A surface that mixes acidic side chains with exposed hydrocarbon sets a binder two tasks at once. Charged groups that give up water need polar partners in return, while nonpolar patches need a close fit of shape. The largely helical site considered here, on an ATP-binding protein from the Bacteroidota/Chlorobiota group, is such a surface, and the binder is a nanobody. All structures are models, and every gain, loss or tie in binding is computed rather than measured.

Target sequence: MKISRNISIRNRIEETVAVNNLVEETALEAGFLQKDVYDILIALDEILSNIVYYAYPNGKEGIIDIRIEMEGDDLTVSFIDEGIAFDPLAKADPDLAVPVEDREIGGLGIFIVKKLMNRVVYTREAGKNILVISKTKHGVNNGN

Starting nanobody: EVQLVESGGGLVQAGGSLRLSCVASGINIRITIMAWYRQPPGNERDWVATIVRGIKEYADSVKGRFTVSRDNAKNTLYLQMNSLEPEDTATYYCWDRRHRIWGQGTLVTVSS

A model of the two together, with the target as the first chain:
Amino acid sequence: MKISRNISIRNRIEETVAVNNLVEETALEAGFLQKDVYDILIALDEILSNIVYYAYPNGKEGIIDIRIEMEGDDLTVSFIDEGIAFDPLAKADPDLAVPVEDREIGGLGIFIVKKLMNRVVYTREAGKNILVISKTKHGVNNGN
Amino acid sequence: EVQLVESGGGLVQAGGSLRLSCVASGINIRITIMAWYRQPPGNERDWVATIVRGIKEYADSVKGRFTVSRDNAKNTLYLQMNSLEPEDTATYYCWDRRHRIWGQGTLVTVSS
């Protein structure tokens, strides 16, 4: 069955809890195993925290739109913001004034997101950053 | 509110061992990228180790000697440090990547 849910938050780290809860609930309702739900939440946190901290620099307030879609065996989460052009999947991007530890762990974070998710895609279109991640459900039917 | 409290530091002789703890509150470390950093006296912070979802990565200078781990039920991150050398002397910090928050640190002094 198809599931479609949306949530919008401000770029404040404390508001990401509501996104975590909605994604977790949606994934569990869609029949994901708890271990896969944890993988989705880890990827979600890495992506959301990067957007919260870096998409709207200089203390600017912005909106982050999150769309959650379940179709077939695939859960897709889309992150849309109107911040500065920034590909969180690009390695070695020195354009942002971030501490060295954030850049290094950020690179590890992107590696982890790609390892935990089946698909990760970034686009910049019409003044918006659009990041899409997808996880395929491992059913009780023994892996496929 | 997120808080990280490091403990377990102290004075130890070279070749010795020490286990550091970082008790976290306000986050679920099971789903959070956590790391250990250290700051030698008069120097910048250096990355030591990272743990997330069973993935563990270490700086080359500590590979084979240090082990990062966690106890999800206690919401606690650990750093087991073996075969300590005077060059390991530093204030050790745990770090929560989601909130970009440091603990106050715990001092480790390795005497020769």
């Amino acid at each position: 069955m198809k599931i479609s849910r949306n949530i919008s938050i401000r770029n404040r780290i404390e508001e990401t809890v509501a996104v975590n809860n909605l994604v977790e609930e949606t994934a569990l309702e869609a029949g994901f195993l708890q271990k896969d739900v944890y993988d989705i939440l880890i990827a979600l946190d890495e992506i959301l925290s990067n957007i919260v901290y870096y998409a709207y620099p200089n203390g600017k307030e912005g909106i982050i739109d999150i769309r959650i879609e379940m179709e077939g065996d695939d859960l897709t989460v889309s992150f849309i913001d109107e911040g500065i052009a920034f590909d969180p999947l690009a390695k070695a991007d020195p354009d942002l004034a971030v501490p060295v530890e954030d850049r290094e762990i950020g690179g590890l974070g992107i590696f982890i997101v790609k390892k935990l998710m089946n698909r990760v895609v970034y686009t910049r279109e019409a003044g918006k950053n659009i990041l899409v991640i997808s996880k395929t459900k491992h059913g009780v039917n023994n892996g496929n | 509110e997120v808080q990280l409290v490091e403990s377990g530091g102290g004075l130890v002789q070279a070749g010795g061992s020490l286990r550091l703890s970082c008790v976290a509150s306000g986050i679920n470390i099971r789903i959070t990228i956590m790391a250990w950093y250290r700051q030698p006296p008069g120097n910048e912070r250096d990355w030591v180790a990272t743990i997330v979802r069973g993935i563990k990565e270490y700086a080359d200078s500590v590979k084979g000697r240090f082990t990062v781990s966690r106890d999800n039920a206690k919401n606690t991150l650990y750093l087991q440090m073996n075969s300590l050398e005077p060059e390991d002397t530093a204030t050790y910090y745990c770090w929560d990547r989601r909130h970009r928050i440091w603990g106050q640190g715990t001092l480790v002094t390795v005497s020769s």

Residues are numbered sequentially along each chain, not by an antibody scheme. Each step alters the baseline, the best design so far, and is compared with it. Substitutions are always in the nanobody.

The first step is Arg98→Lys, in CDR3. The arginine forms a salt bridge with the target's Asp45, hydrogen-bonds to Thr16 and rests against Ile13. Predicted affinity is much higher, and this variant becomes the baseline. Lysine keeps those interactions and adds a hydrogen bond from its backbone to target Tyr53, while nanobody Ile33 meets target Ile42. A compact ammonium group may suit this spot better than a broad guanidinium.

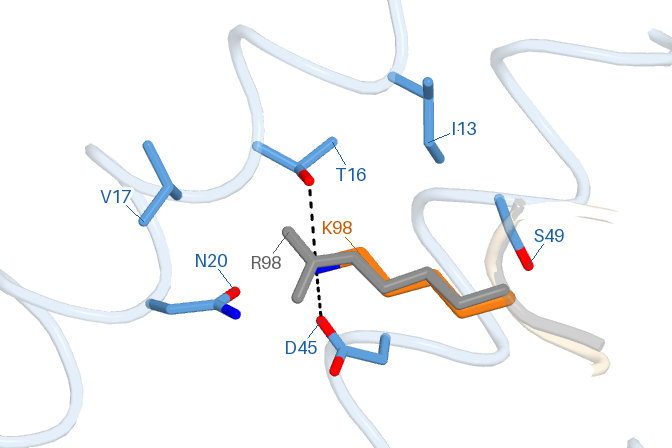
Arg98→Lys near target Ile13, Thr16 and Asp45, with the old side chain gray, the new one orange and target residues blue. In every panel, a dashed line is a polar contact in that particular model; the text goes by what most predictions agree on, which may be fewer bonds.

Next comes Ile31→Asn + Thr50→Val. Ile31, in CDR1, touches the target's Tyr38, and Thr50, in CDR2, touches its Leu108. The pair gives a far lower predicted affinity. Asn31 lies against target Tyr38 and Ile42, Val50 shifts to Ile105, and the nanobody's Lys98 loses its backbone hydrogen bond. Placing an amide against nonpolar groups may be costly, though either substitution could be responsible.

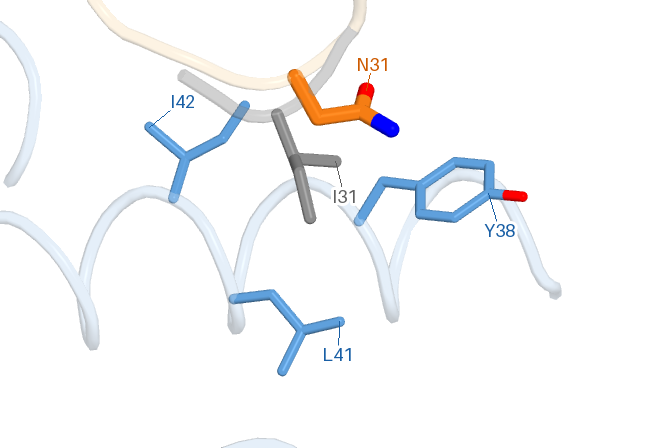
Ile31→Asn beside target Tyr38, Leu41 and Ile42.

Arg53→Thr + Arg100→Tyr replaces two cations. Arg53, in CDR2, pairs with target Asp39, hydrogen-bonds to the backbone of Lys35 and touches Ile42. Arg100, in CDR3, pairs with target Asp102 and lies on Tyr53. Predicted affinity is much lower, and the model cannot place the nanobody reliably. There are no new contacts to interpret, but removing partners for both aspartates is a plausible cause.

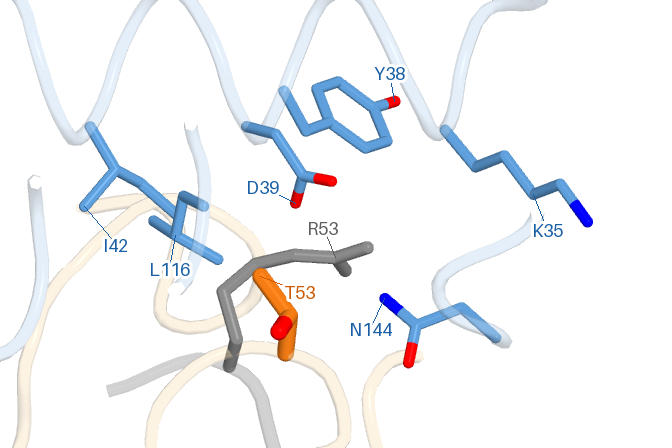
Arg53→Thr with target Lys35, Asp39 and Ile42.

In Ile33→Thr + Arg97→Tyr, the CDR1 isoleucine starts out against target Ile42, Glu46 and Ile112, and the CDR3 arginine is salt-bridged to Glu46. Again predicted affinity is far lower, with no trustworthy binding geometry. Reduced nonpolar coverage, the missing charge or both could account for it.

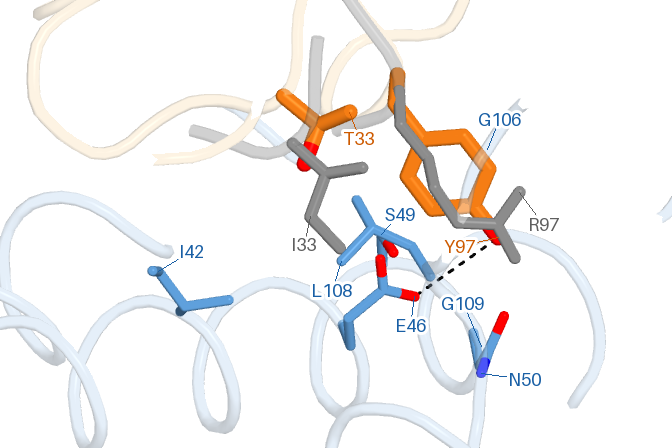
Ile33→Thr + Arg97→Tyr near target Ile42, Glu46 and Leu108.

Ile31→Leu swaps the residue touching target Tyr38 for its isomer. Predicted affinity is essentially unchanged, so the baseline keeps isoleucine. Leucine touches the same ring, and framework Trp47 of the nanobody reaches target Leu108. This contact seems indifferent to where the side chain branches.

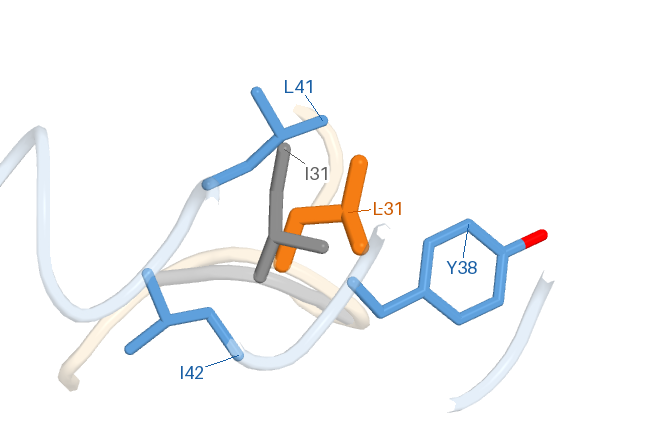
Ile31→Leu next to target Tyr38, Leu41 and Ile42.

The following step, Arg97→Phe + Lys98→Arg, alters the neighbors that pair with target Glu46 and Asp45, respectively. The result is a much lower predicted affinity. Phe97 contacts the target's Glu46, Ile105 and Gly109, and its backbone bonds to Ser49, but it cannot form a salt bridge. Arg98 keeps Asp45 and Thr16 while losing Ile13 and Tyr53, and the nanobody's Arg100 parts from target Asp102. The added contacts apparently cannot offset these losses.

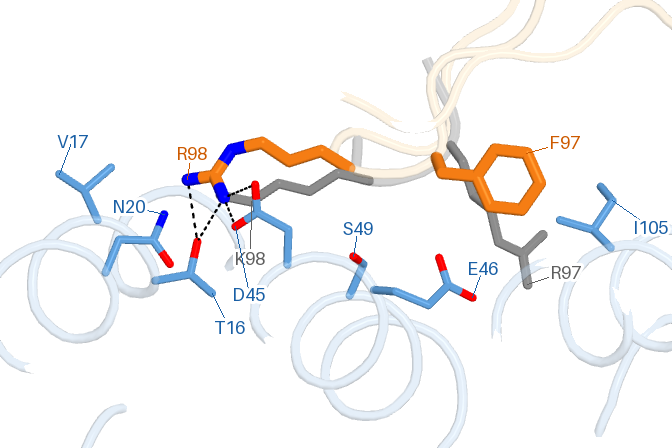
Arg97→Phe + Lys98→Arg among target Thr16, Asp45, Glu46 and Ile105.

Arg53→Lys + Arg100→Lys returns to the residues that engage target Asp39, Lys35 and Ile42 on one side and Asp102 and Tyr53 on the other. Predicted affinity is higher, and both lysines enter the baseline. They preserve the arginines' interactions, Lys100 adds a hydrogen bond to target Tyr54, and nanobody Arg97 gains a salt bridge to target Glu104. Keeping the charges on slimmer side chains may let the polar network settle better, although the two contributions cannot be separated.

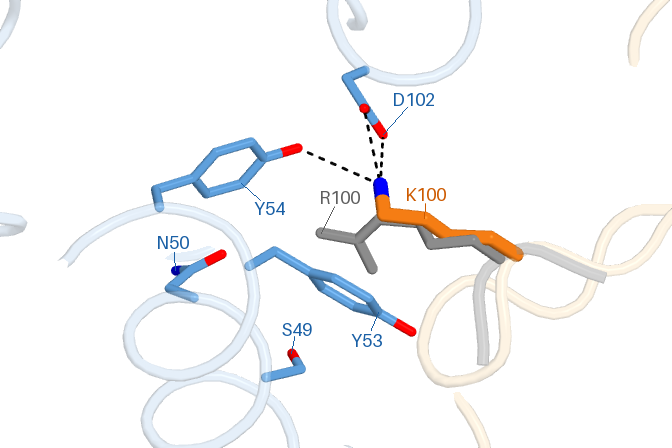
Arg100→Lys with target Tyr53, Tyr54 and Asp102.

Arg30→Glu + Lys98→Phe changes a CDR1 residue lying on target Tyr38 and the lysine held by Asp45 and Thr16. This time predicted affinity is far lower. Glu30 still touches Tyr38, and Phe98 meets the target's Ile13, Asp45 and Ser49, but makes no salt bridge or hydrogen bond. Nanobody Lys100 also loses its bond to target Tyr54. Covering a carboxylate with a nonpolar ring is probably unfavorable, as may be adding negative charge near an acidic site.

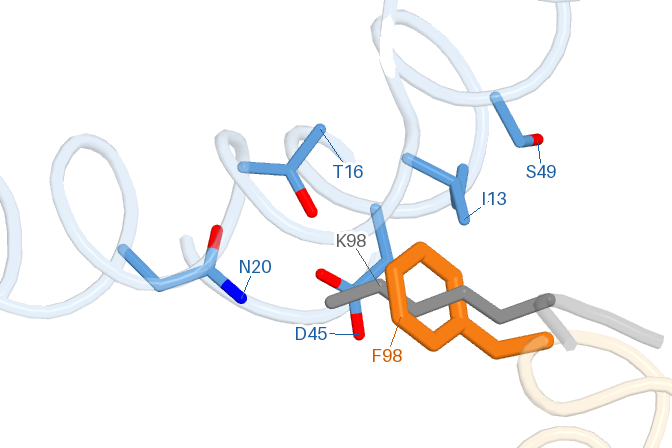
Lys98→Phe near target Ile13, Thr16, Asp45 and Ser49.

Both substitutions in Lys53→Gln + Glu57→Leu fall in CDR2, where the lysine binds target Asp39 and the Lys35 backbone, and the glutamate touches Leu108. Predicted affinity ends up much lower. Gln53 offers Asp39 only a neutral hydrogen bond and lets go of Lys35, while Leu57 moves to target Phe111. Over in CDR3, Lys98 loses target Ile13, Thr16 and Tyr53, suggesting that the whole nanobody shifts, perhaps for want of the charge at its position 53.

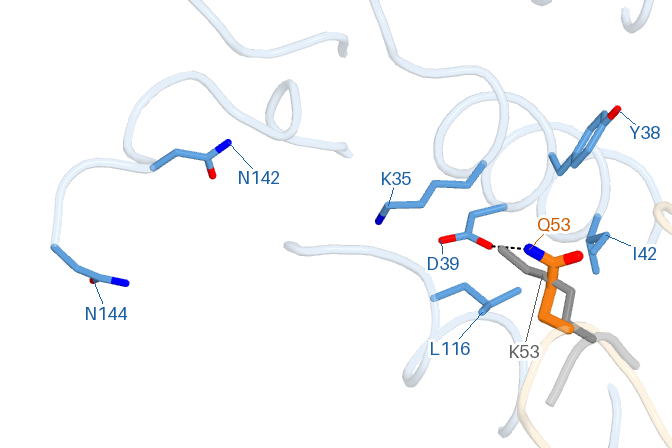
Lys53→Gln beside target Lys35, Asp39, Ile42 and Leu116.

Val52→Ala + Glu57→Val also lies in CDR2. Val52 touches target Ile42 and Ile112, and Glu57 sits against Leu108. Here predicted affinity is higher, and the pair is carried forward. Ala52 retains only Ile112, Val57 spans target Leu108 and Phe111, and nanobody Lys53 fits more closely against target Asp39. Replacing a carboxylate with hydrocarbon plausibly suits this nonpolar patch, and alanine may give the loop room, but neither is tested alone.

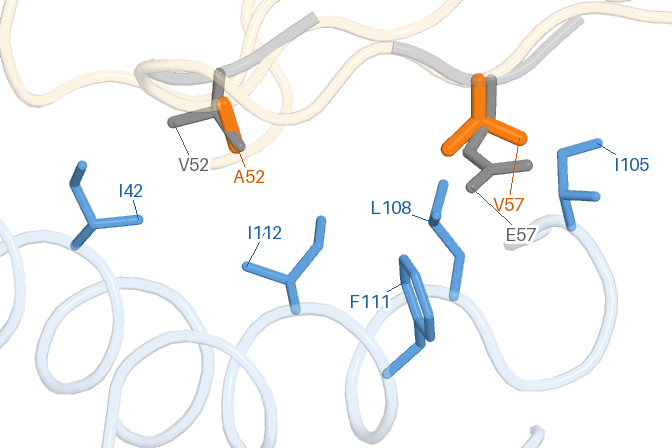
Val52→Ala + Glu57→Val facing target Ile42, Leu108, Phe111 and Ile112.

Lys98→Arg, now by itself, exchanges the residue contacting target Ile13, Thr16, Asp45 and Tyr53. Predicted affinity is lower. Arginine makes all the same contacts, including the backbone bond to Tyr53, so these do not explain the difference. The preference for lysine matches the first step and may reflect finer geometry.

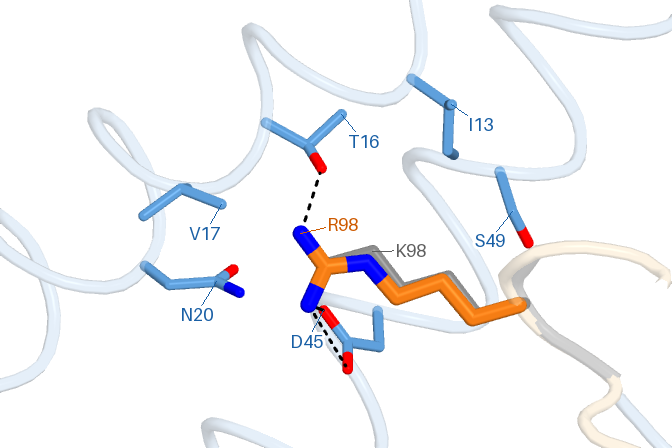
Lys98→Arg with target Ile13, Thr16 and Asp45.

Ile55→Arg + Val57→Ile acts on the CDR2 residues covering the target's nonpolar patch. Ile55 nestles among Phe111, Ile112, Lys115 and Leu116, with Val57 against Leu108 and Phe111. Predicted affinity is much lower, and the modelled complex is too uncertain to read. Arginine is the likelier culprit, since it would bring a positive charge among hydrophobic groups and near target Lys115.

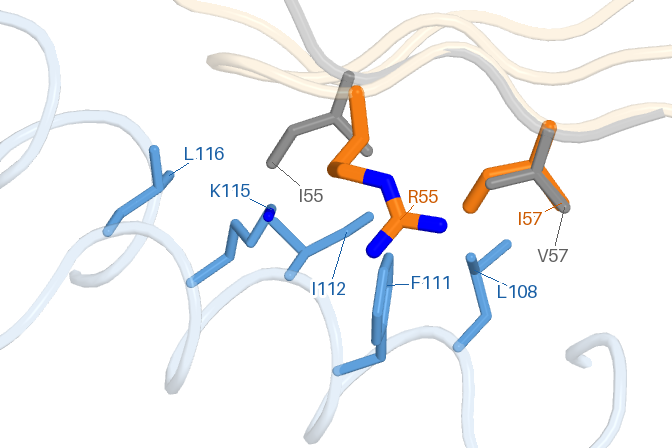
Ile55→Arg + Val57→Ile, overlaid on the baseline's pose, with target Leu108, Phe111, Ile112, Lys115 and Leu116.

With Ile31→Val + Lys98→Gln, the residues replaced are the isoleucine on target Tyr38 and the lysine bound to Asp45 and Thr16. The variant has a far lower predicted affinity. Val31 keeps Tyr38 and adds target Leu41, whereas Gln98 merely rests against target Asp45 and Ser49, without the lysine's polar bonds. Their loss is the more probable cause, suggesting that polarity cannot stand in for charge here.

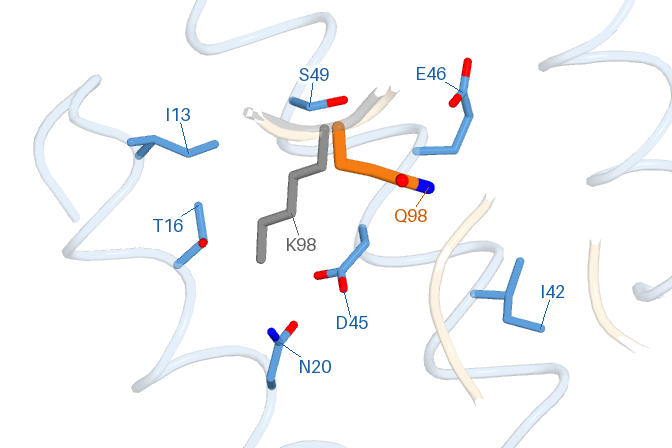
Lys98→Gln near target Thr16, Asp45 and Ser49.

Arg30→Ile + Arg97→His takes one arginine from target Tyr38 and another from its salt bridges with Glu46 and Glu104. Predicted affinity comes out lower. Ile30 maintains the Tyr38 contact. His97 hydrogen-bonds to target Glu46 and touches Ile105, but both salt bridges disappear, as does the bond from nanobody Lys100 to target Tyr54. A shorter, mostly neutral histidine seems only a partial replacement.

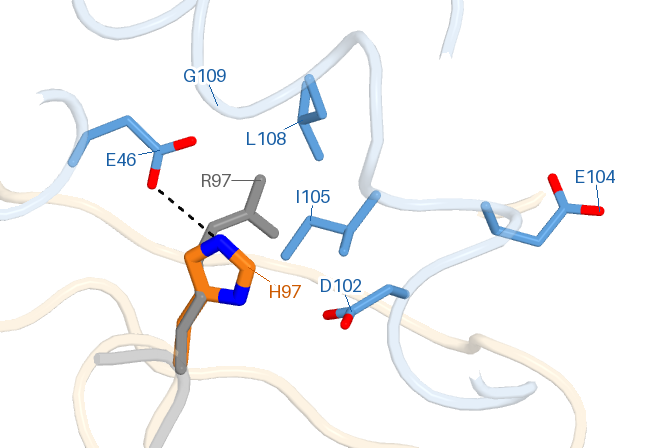
Arg97→His among target Glu46, Glu104 and Ile105.

Lys100→Trp concerns a residue that, in the current baseline, lies along target Tyr53 and hydrogen-bonds to Tyr54. The substitution leaves predicted affinity lower. Tryptophan keeps Tyr53 but not Tyr54, and nanobody Arg97 trades its salt bridge with target Glu104 for a hydrogen bond to Asn50. Although tyrosines lie close by, a flexible cation appears to serve this region better than a bulky ring.

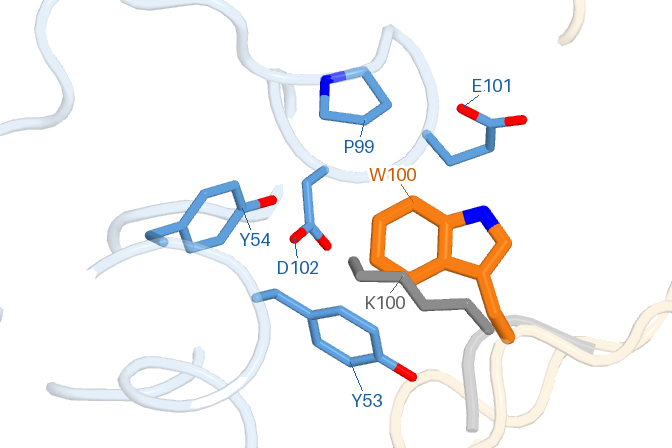
Lys100→Trp beside target Tyr53, Tyr54 and Asp102.

Thr50→Ile enlarges a CDR2 side chain that touches target Leu108. Predicted affinity is lower than the baseline's. Ile50 reaches target Ile112 as well, but the nanobody's Asp46 now sits near target Glu104, which loses its salt bridge with Arg97. The extra bulk may nudge the interface into an electrostatically poorer arrangement, outweighing the added nonpolar contact.

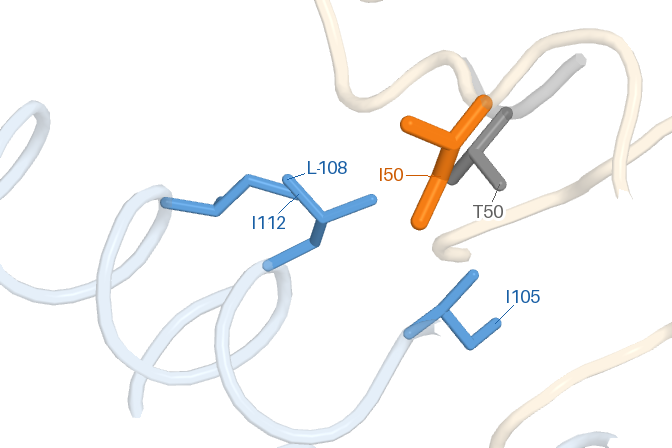
Thr50→Ile facing target Ile105, Leu108 and Ile112.

Ile55→Val + Lys98→Leu changes the isoleucine set among target Phe111, Ile112, Lys115 and Leu116, together with the lysine paired with Asp45. The outcome is a lower predicted affinity. Val55 only grazes its former neighbors. Leu98 keeps target Ile13 and the backbone bond to Tyr53, but gives up the salt bridge to Asp45 and the hydrogen bond to Thr16. Looser packing and lost charge could each contribute.

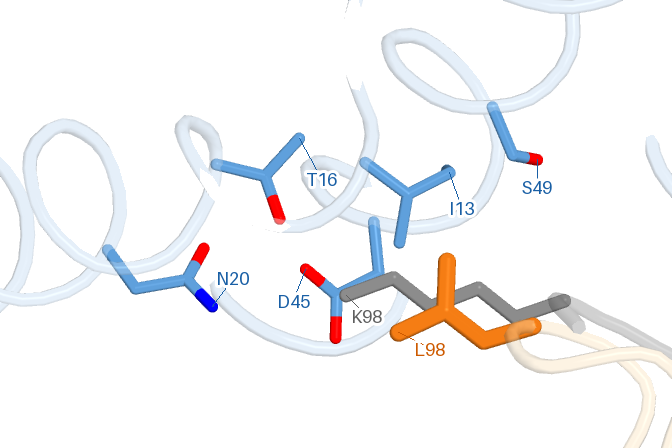
Lys98→Leu near target Ile13, Thr16, Asp45 and Ser49.

The best design overall carries Val52→Ala + Arg53→Lys + Glu57→Val + Arg98→Lys + Arg100→Lys. Its predicted affinity is much higher than that of the starting nanobody, and its interface is modelled with confidence.

Final nanobody: EVQLVESGGGLVQAGGSLRLSCVASGINIRITIMAWYRQPPGNERDWVATIAKGIKVYADSVKGRFTVSRDNAKNTLYLQMNSLEPEDTATYYCWDRKHKIWGQGTLVTVSS

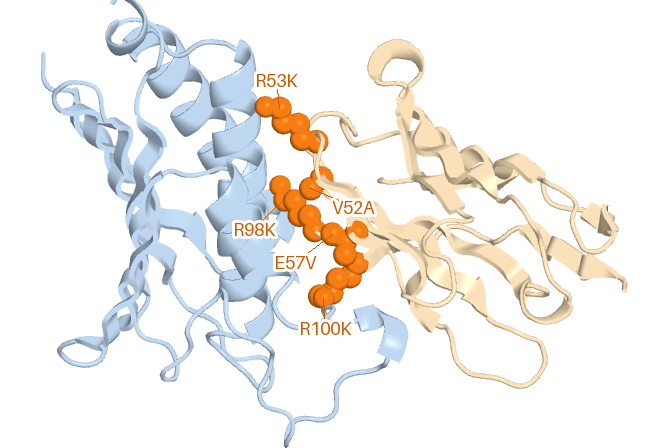
The final complex, with the target pale blue, the nanobody pale orange and side chains that differ from the start as orange spheres.

Against this target, the predictions favor cations at the acidic and polar parts of the site. The clearest case is nanobody Lys98, which serves target Asp45 and Thr16 and outperforms arginine in both direct comparisons. Nanobody Lys53 engages target Asp39 and the Lys35 backbone, Arg97 bridges target Glu46 and Glu104, and Lys100 meets target Tyr53 and Tyr54. Every variant lacking one of these charges is predicted to bind less well, though most carry another substitution too.

For the nonpolar surface, the predictions favor modest side chains of the right size. Nanobody Ile33, Ala52, Ile55 and Val57 cover the patch formed by target Ile42, Leu108, Phe111, Ile112 and Leu116. Threonine is preferred to isoleucine at nanobody position 50, while position 31 accepts isoleucine or leucine against target Tyr38. The changes to avoid, by these predictions, are trading a salt bridge for an aromatic or neutral residue, putting charge into the hydrophobic patch, and adding bulk that disturbs charge pairs elsewhere.